A binder for this site on the pyridoxamine 5'-phosphate oxidase family protein from Iamia faces a mixed surface. Acidic side chains and arginines lie among apolar groups on helices, strands and loops, so covering the apolar area risks burying a charge without a partner.

Target sequence: MDARDTTLDRLGLEVLSPQECWDLLAAAPVGRLAFVDGGAPMVLPVTHRVVGRRVVFRSPAGGKLSAAVVAAPVAFEVDEWDADGRTGWSVVARGVAESSPDDVAALEGLGLDPWLDEARRATWVQVRVDEVTGRRLGPAGA

Starting minibinder, 92 residues: SAAPRWAILTLDFRVNPRRFRRFDFIRRLARLRSAGPEGEVSVQVYRIASSRPRGGTQRKRVELLIDAGSPEVLRFAPELERDLRRLARDYQ

Predicted complex (target, then binder):
Amino acid sequence: MDARDTTLDRLGLEVLSPQECWDLLAAAPVGRLAFVDGGAPMVLPVTHRVVGRRVVFRSPAGGKLSAAVVAAPVAFEVDEWDADGRTGWSVVARGVAESSPDDVAALEGLGLDPWLDEARRATWVQVRVDEVTGRRLGPAGA
Amino acid sequence: SAAPRWAILTLDFRVNPRRFRRFDFIRRLARLRSAGPEGEVSVQVYRIASSRPRGGTQRKRVELLIDAGSPEVLRFAPELERDLRRLARDYQ
């Protein structure tokens, strides 16, 4: 990547392209769902996958998350910091959380089930992402 | 237009942990994909998993989700796989 392809924000941090954001979102091993529960912000770690422009994951049945996120605005965040290189990145996806994705059969048909036995007793949740933003962190952003 | 038919292209390779940075890898992967068919979801990263068997060399498994219903994506996939293997050698 040359310098002419790099966009900086008001703080001088490199702005990631939408495609980079989607790739990093998918590649991160753990993400964090931010949502409102009872008028208060909540953040919970989840194990997720990205399919198209959606973040998908399973929530335990009867848990606070599955009750709180029906058709609700949410954010989903991933990041990574490499202390040795003093660099990192962060990505936030914003959208609406929903239960019962239309394409559960297609997801299962990929041959991947990240929540095998626990997932059989849990609710599918998807975030239909409206906006993804990301930044490169640390001094090596040039 | 038909619903997308997802398939997974997988590459598993050894990495030198001092050379591998997820961010740098993702950027270089994006350049390889930009040579292929245009489309928002035709080829996307699905997962990058890590393992270290028996305390040995770290390994990465890269899984790309591709639209197997697109003839253009299917024609591009072998080229992408070759380029991805070449890219992976820089991190060994």

All structures and binding effects described here are computed, and none is measured. Each design is made from, and compared with, the best so far, called the reference. Mutations are always in the binder, and target residues are identified as such.

## Design 1

Trp6→Met/Glu40→Leu/Val45→Ala replaces a strand residue resting on target Val51, a loop residue salt-bridged to target Arg53, and a strand residue against target Asp23 and Ala26. Grafting these onto the starting design greatly loosens its predicted grip. No reliable complex emerges. Lost packing and lost charge pairing are both plausible causes, and the starting design remains the reference.

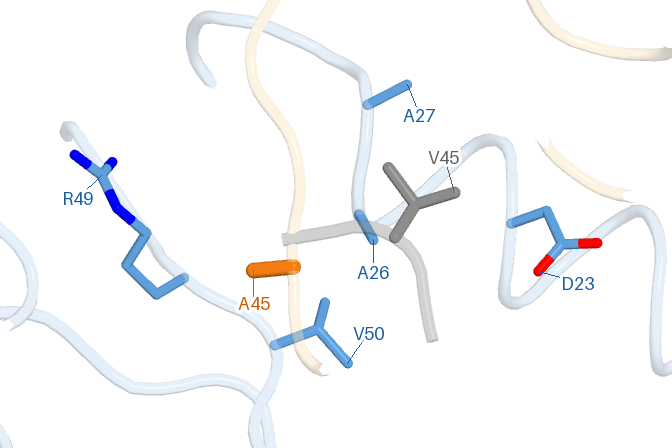
Val45→Ala near target Asp23, Ala26 and Val50, with the old side chain gray, the new one orange and target residues blue. In every panel, a dashed line is a polar contact in that particular model; the text goes by what most predictions agree on, which may be fewer bonds.

## Design 2

Leu65→Arg changes a third-strand residue that packs against target Leu110. The modelled grip tightens, and this variant becomes the reference. Arg65 finds no persistent partner, so direct contacts do not explain the gain, which may instead reflect an accompanying shift in the binder's position.

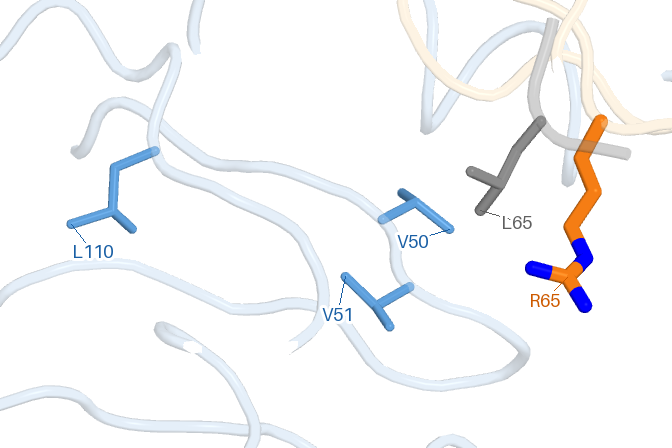
Leu65→Arg with target Val50, Val51 and Leu110.

## Design 3

In Arg22→Lys/Val45→Leu, the outgoing arginine, on the first helix, hydrogen-bonds to the backbone of target Ala27, pairs with target Glu80 and touches target Pro29. The valine contacts target Asp23 and Ala26. The predicted interface is better than the reference's, and both mutations are carried forward.

Lys22 keeps the hydrogen bond and salt bridge and now lies against target Trp89, while Leu45 packs only on target Asp23. Lysine's slimmer tip may fit better beside the indole, but neither mutation is tested alone.

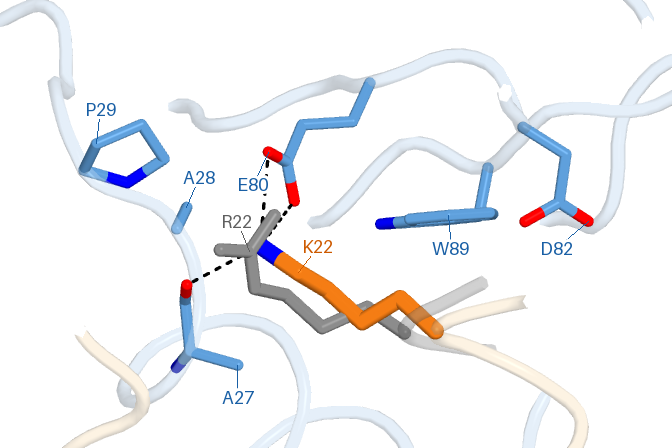
Arg22→Lys with target Ala27, Pro29, Glu80 and Trp89.

## Design 4

Arg33→Lys/Arg47→Glu alters a helix residue paired with target Asp23 and a strand residue lying against the like-charged target Arg49. In the model, this looks like a large step backward, with no dependable binding geometry. Glutamate might be expected to complement target Arg49, but any such benefit is outweighed, perhaps by lysine's shorter reach or by repulsion from target Asp113.

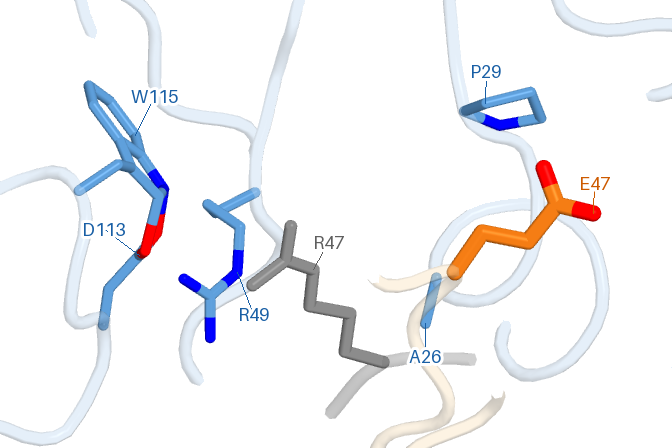
Arg47→Glu overlaid on the reference pose, with target Arg49, Asp113 and Trp115.

## Design 5

Gln44→Arg replaces a second-strand amide that rests on target Gly52 and hydrogen-bonds to its backbone. The computed interaction is severely weakened, and the binder cannot be placed with confidence. A close approach to backbone probably suits a neutral amide better than a longer, charged side chain.

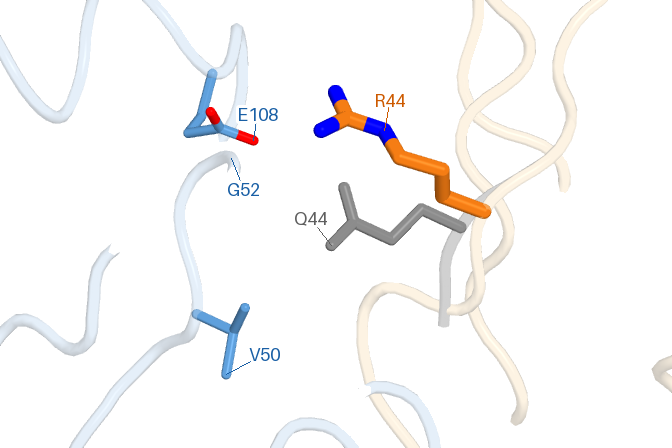
Gln44→Arg with target Val50, Gly52 and Glu108.

## Design 6

Ile26→Tyr/Gln44→Val/Tyr46→Phe changes a helix residue seated on target Asp23 and Leu24, the glutamine bonded to target Gly52, and a tyrosine that only grazes the region around target Arg49. Adding these to the reference sharply loosens the predicted grip, leaving no credible pose. Valine cannot make the side-chain hydrogen bond, and Tyr26 may crowd the target helix, though the effects cannot be separated.

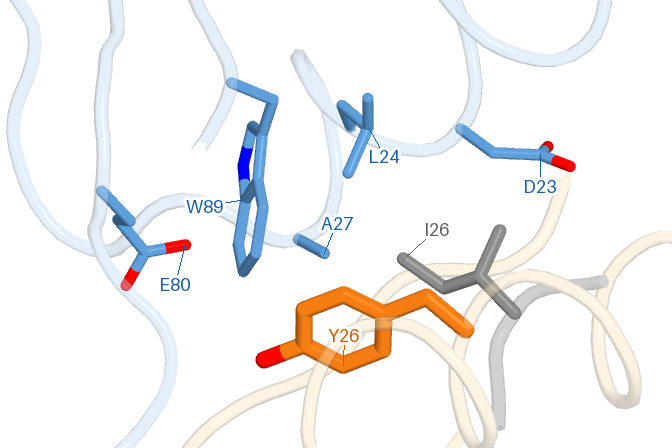
Ile26→Tyr superimposed on the reference pose, with target Asp23, Leu24 and Ala27.

## Design 7

Phe23→Tyr adds a hydroxyl to a first-helix ring nestled among target Leu16, Leu24, Trp89 and Arg136. The modelled grip neither tightens nor loosens appreciably, and Phe23 stays. Tyrosine retains the packing and hydrogen-bonds to target Glu20, but binder Arg27 loses its salt bridge to target Glu14. The polar gain and loss may cancel.

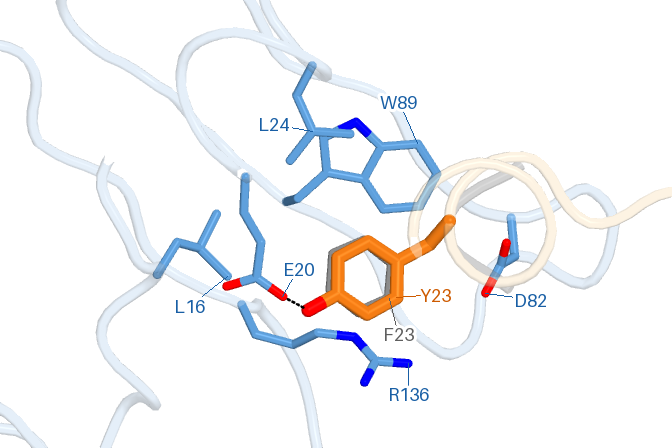
Phe23→Tyr with target Leu16, Glu20, Leu24, Trp89 and Arg136.

## Design 8

Ala30→Ser/Tyr46→Phe/Arg65→Leu acts on loosely engaged positions: the helical alanine brushes target Gln19, the tyrosine skims target Arg49 and its neighbors, and the arginine has no lasting partner. The predicted interface improves on that of the reference, which this design replaces.

The binder repositions. Ser30 hydrogen-bonds to target Asp23 and packs against target Gln19 and Glu20. Phe46 meets target Arg49 and Leu112, and Leu65 covers target Val51 and Leu110. Binder Trp6 and Ile8 also gain contacts with target Val51 and Leu110, respectively. A fuller apolar patch and the new hydrogen bond plausibly share the credit. Since removing Leu65 helped in design 2, its value may depend on its neighbors and the pose.

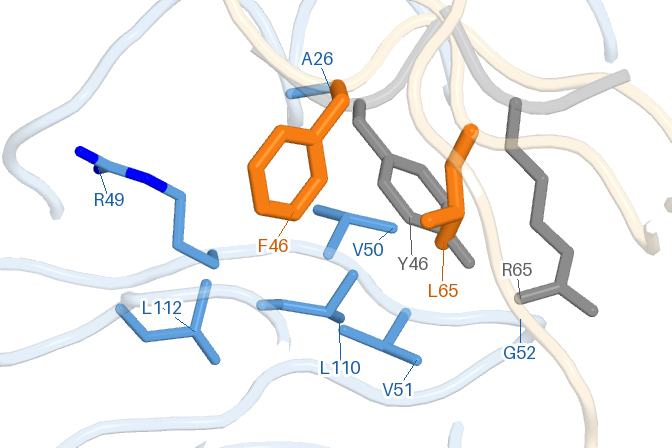
Tyr46→Phe/Arg65→Leu with target Arg49, Val51, Leu110 and Leu112.

## Design 9

Arg21→Ser/Thr57→Arg changes loop residues with no sustained target contact in the reference. By prediction, the pair makes little difference, and it is not retained. Neither replacement engages the target, which suggests that both positions are peripheral in this pose.

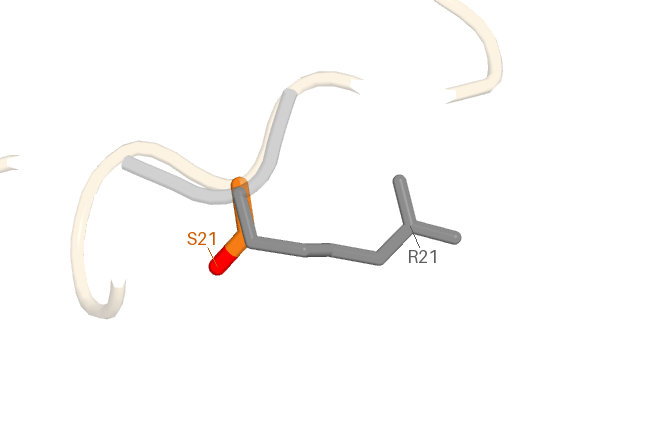
Arg21→Ser, with no target residue near enough to be drawn.

## Design 10

Ile48→Leu/Thr57→Arg combines the same loop mutation with a change to a strand residue that just reaches target Ala27. The computed interaction is essentially preserved, and the reference stands. Leu48 is equally marginal, Arg57 remains unengaged, and binder Ile8 slips off target Leu110. Exchanging isomers at the interface rim appears to matter little.

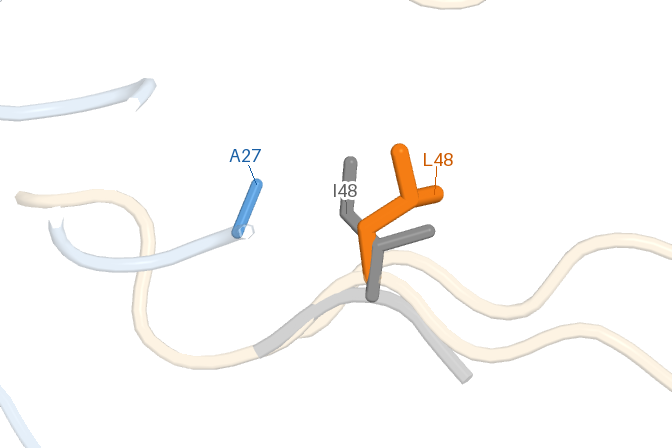
Ile48→Leu beside target Ala27.

## Design 11

Ile26→Val/Phe46→Leu shrinks the helix residue on target Asp23 and Leu24 and the strand residue on target Arg49 and Leu112. Introducing both loosens the predicted grip. Val26 keeps its partners, whereas Leu46 moves to target Val51, with which binder Trp6 and Leu65 lose contact. This points tentatively to the missing ring, whose flat face suits an arginine side chain.

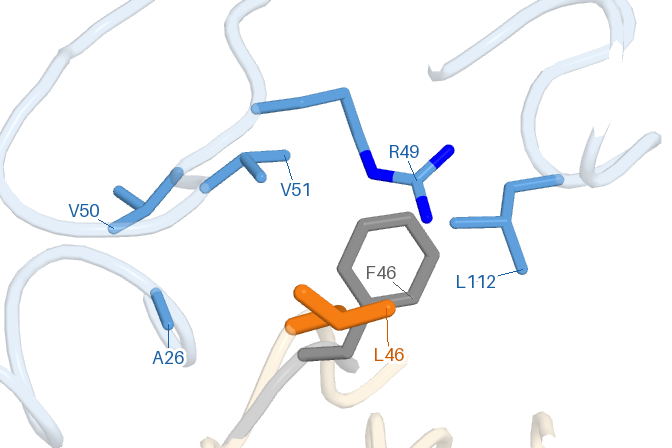
Phe46→Leu with target Arg49, Val51 and Leu112.

## Design 12

Leu45→Phe enlarges a strand residue that now lies against target Asp23 and Ala26. The modelled grip loosens drastically, and no trustworthy pose is found. The space beside the target helix accepts valine or leucine but is probably too tight for a rigid ring.

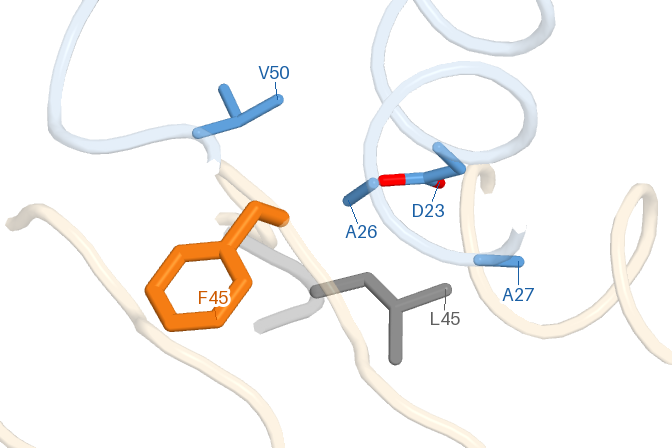
Leu45→Phe laid onto the reference pose, with target Asp23, Ala26, Ala27 and Val50.

## Design 13

Phe23→Arg places a positive charge where the ring packs among target Leu16, Leu24, Trp89 and Arg136. The predicted interface is far poorer than the reference's. Arg23 pairs with target Glu14 and Glu20 but gives up the packing and sits near target Arg136. The binder shifts, pulling its Ile26 off target Leu24. Exposed salt bridges apparently cannot replace burial of the ring.

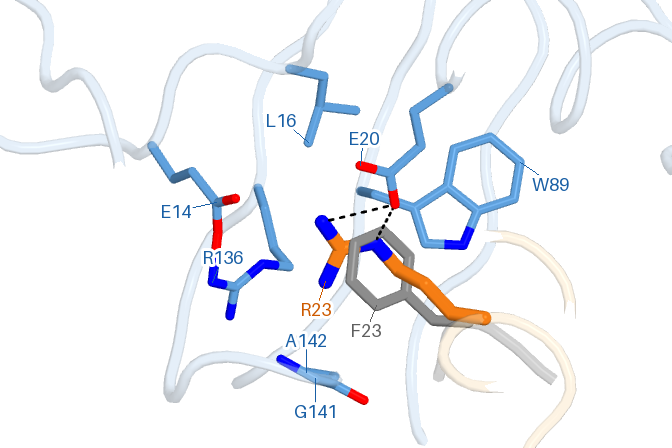
Phe23→Arg with target Glu14, Glu20, Trp89 and Arg136.

## Design 14

Gln44→Leu/Leu45→Val/Phe46→Leu rewrites a stretch of the second strand that contacts, in order, target Val51 and Gly52, Asp23 and Ala26, and Arg49 and Leu112. Computationally, this is a major setback. Leu44 touches target Gly52 without a hydrogen bond, Val45 rests on target Asp23 and Ala27, and Leu46 hardly reaches the target. Valine was tolerated earlier, so the lost amide and ring are the likelier causes.

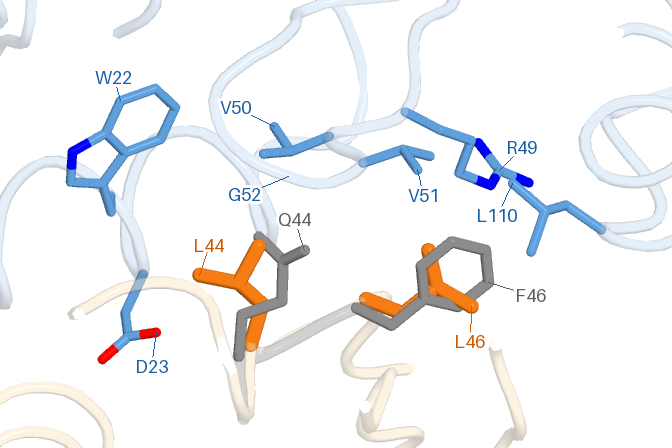
Gln44→Leu/Phe46→Leu with target Arg49, Val50, Val51 and Gly52.

## Design 15

Arg47→Phe/Leu65→Val removes the positive charge beside target Arg49 and shortens the residue covering target Val51 and Leu110. The predicted interaction is greatly weakened. Phe47 finds no stable partner, Val65 only brushes target Val50, and binder Gln44 loses its bond to target Gly52. Position 65 did without contacts in design 2, so the blame may lie with losing Arg47 or with a wider disturbance of the strands.

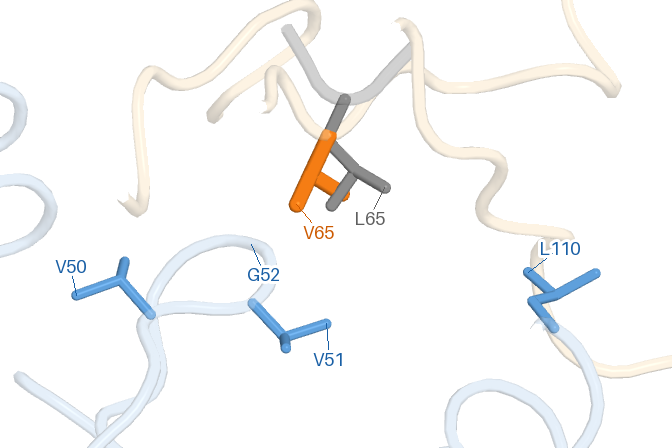
Leu65→Val with target Val50, Val51, Gly52 and Leu110.

## Design 16

Arg27→Ile replaces a first-helix residue salt-bridged to target Glu14 and Glu20. Grafting it onto the reference costs much of the predicted grip, and the binder has no well-defined placement. Isoleucine offers these carboxylates neither charge nor hydrogen bonds, which probably explains the loss.

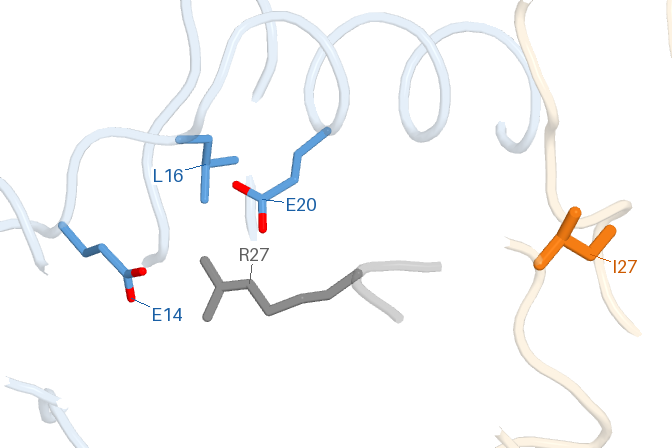
Arg27→Ile overlaid on the reference pose, with target Glu14, Leu16 and Glu20.

## Design 17

Leu29→Asn/Leu45→Ala changes a helix residue without regular target contact and the strand residue on target Asp23 and Ala26. The modelled grip loosens greatly. Both replacements merely graze the target, while binder Lys22 loses its bond to target Ala27 and Phe46 leaves target Arg49. Alanine probably underfills the site, although Asn29 could also destabilize the binder's helix.

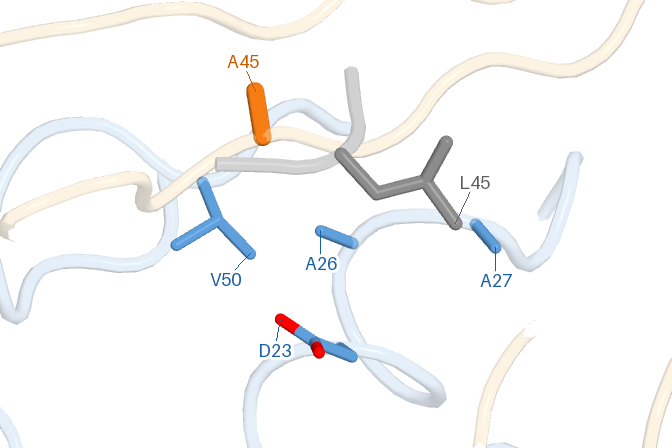
Leu45→Ala with target Asp23, Ala26, Ala27 and Val50.

## Design 18

Phe23→Asp puts a short acid in place of the ring held by target Leu16, Leu24, Trp89 and Arg136. The computed interface is much worse than the reference's. The aspartate pairs with target Arg136, but the packing disappears, the pose changes and binder Arg27 loses its salt bridge to target Glu20. With either charge failing here, the pocket seems to need a large, largely apolar occupant.

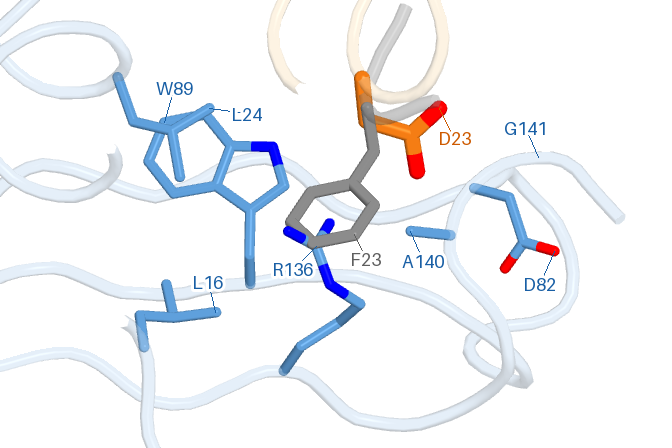
Phe23→Asp with target Leu16, Leu24, Trp89 and Arg136.

## Design 19

Leu29→Val/Leu45→Ala/Leu65→Phe replaces the uncontacted helix leucine, the leucine on target Asp23 and Ala26, and the leucine on target Val51 and Leu110. The prediction is a steep decline, with no convincing complex. Every design containing Ala45 fares badly, which suggests underpacking, but each also carries other mutations.

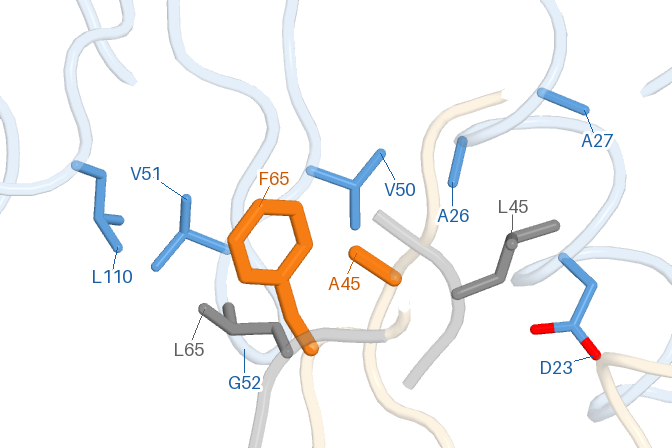
Leu45→Ala/Leu65→Phe superimposed on the reference pose, with target Asp23, Ala26, Val51 and Leu110.

## Preferences of the site

Design 8 is the best overall, with a confidently modelled interface and much better predicted binding than the starting design. Its net mutations are Arg22→Lys/Ala30→Ser/Val45→Leu/Tyr46→Phe, with position 65 back to leucine.

Final sequence: SAAPRWAILTLDFRVNPRRFRKFDFIRRLSRLRSAGPEGEVSVQLFRIASSRPRGGTQRKRVELLIDAGSPEVLRFAPELERDLRRLARDYQ

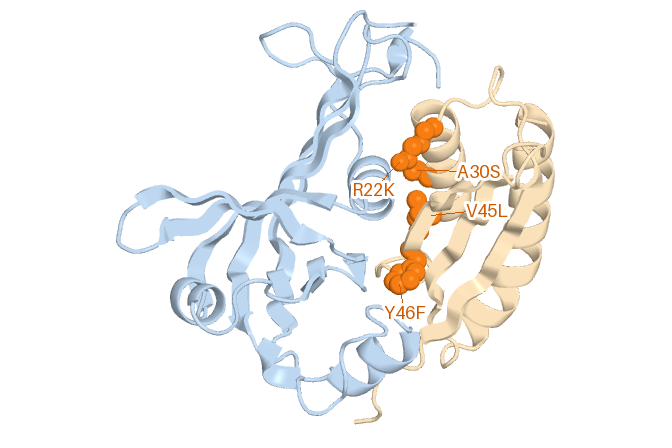
The final complex, with the target pale blue, the binder pale orange and side chains that differ from the start as orange spheres.

On the binder's first helix, the predictions favor an aromatic ring at position 23, either phenylalanine or tyrosine, in the pocket formed by target Leu16, Leu24, Trp89 and Arg136, with aliphatic Ile26 beside it. Around this core they favor complementary polar groups: Lys22 for target Glu80 and the Ala27 backbone, Arg27 for target Glu14 and Glu20, and Ser30 and Arg33 for target Asp23.

On the strands, they favor the Gln44 amide against target Gly52, a mid-sized aliphatic residue at position 45, and Phe46 against target Arg49 and Leu112. Binder Trp6, Ile8 and Leu65 cover the apolar patch at target Val51 and Leu110. Several of these preferences rest on combined mutations and are correspondingly less certain.

The predictions argue against a charge at position 23, an apolar replacement for Arg27, substitution of Gln44, and a ring or probably alanine at position 45. Neither design that removes Arg47 fares well, despite its like-charged neighbor on the target. The mutations tried at peripheral positions 21, 48 and 57 offer no predicted gain.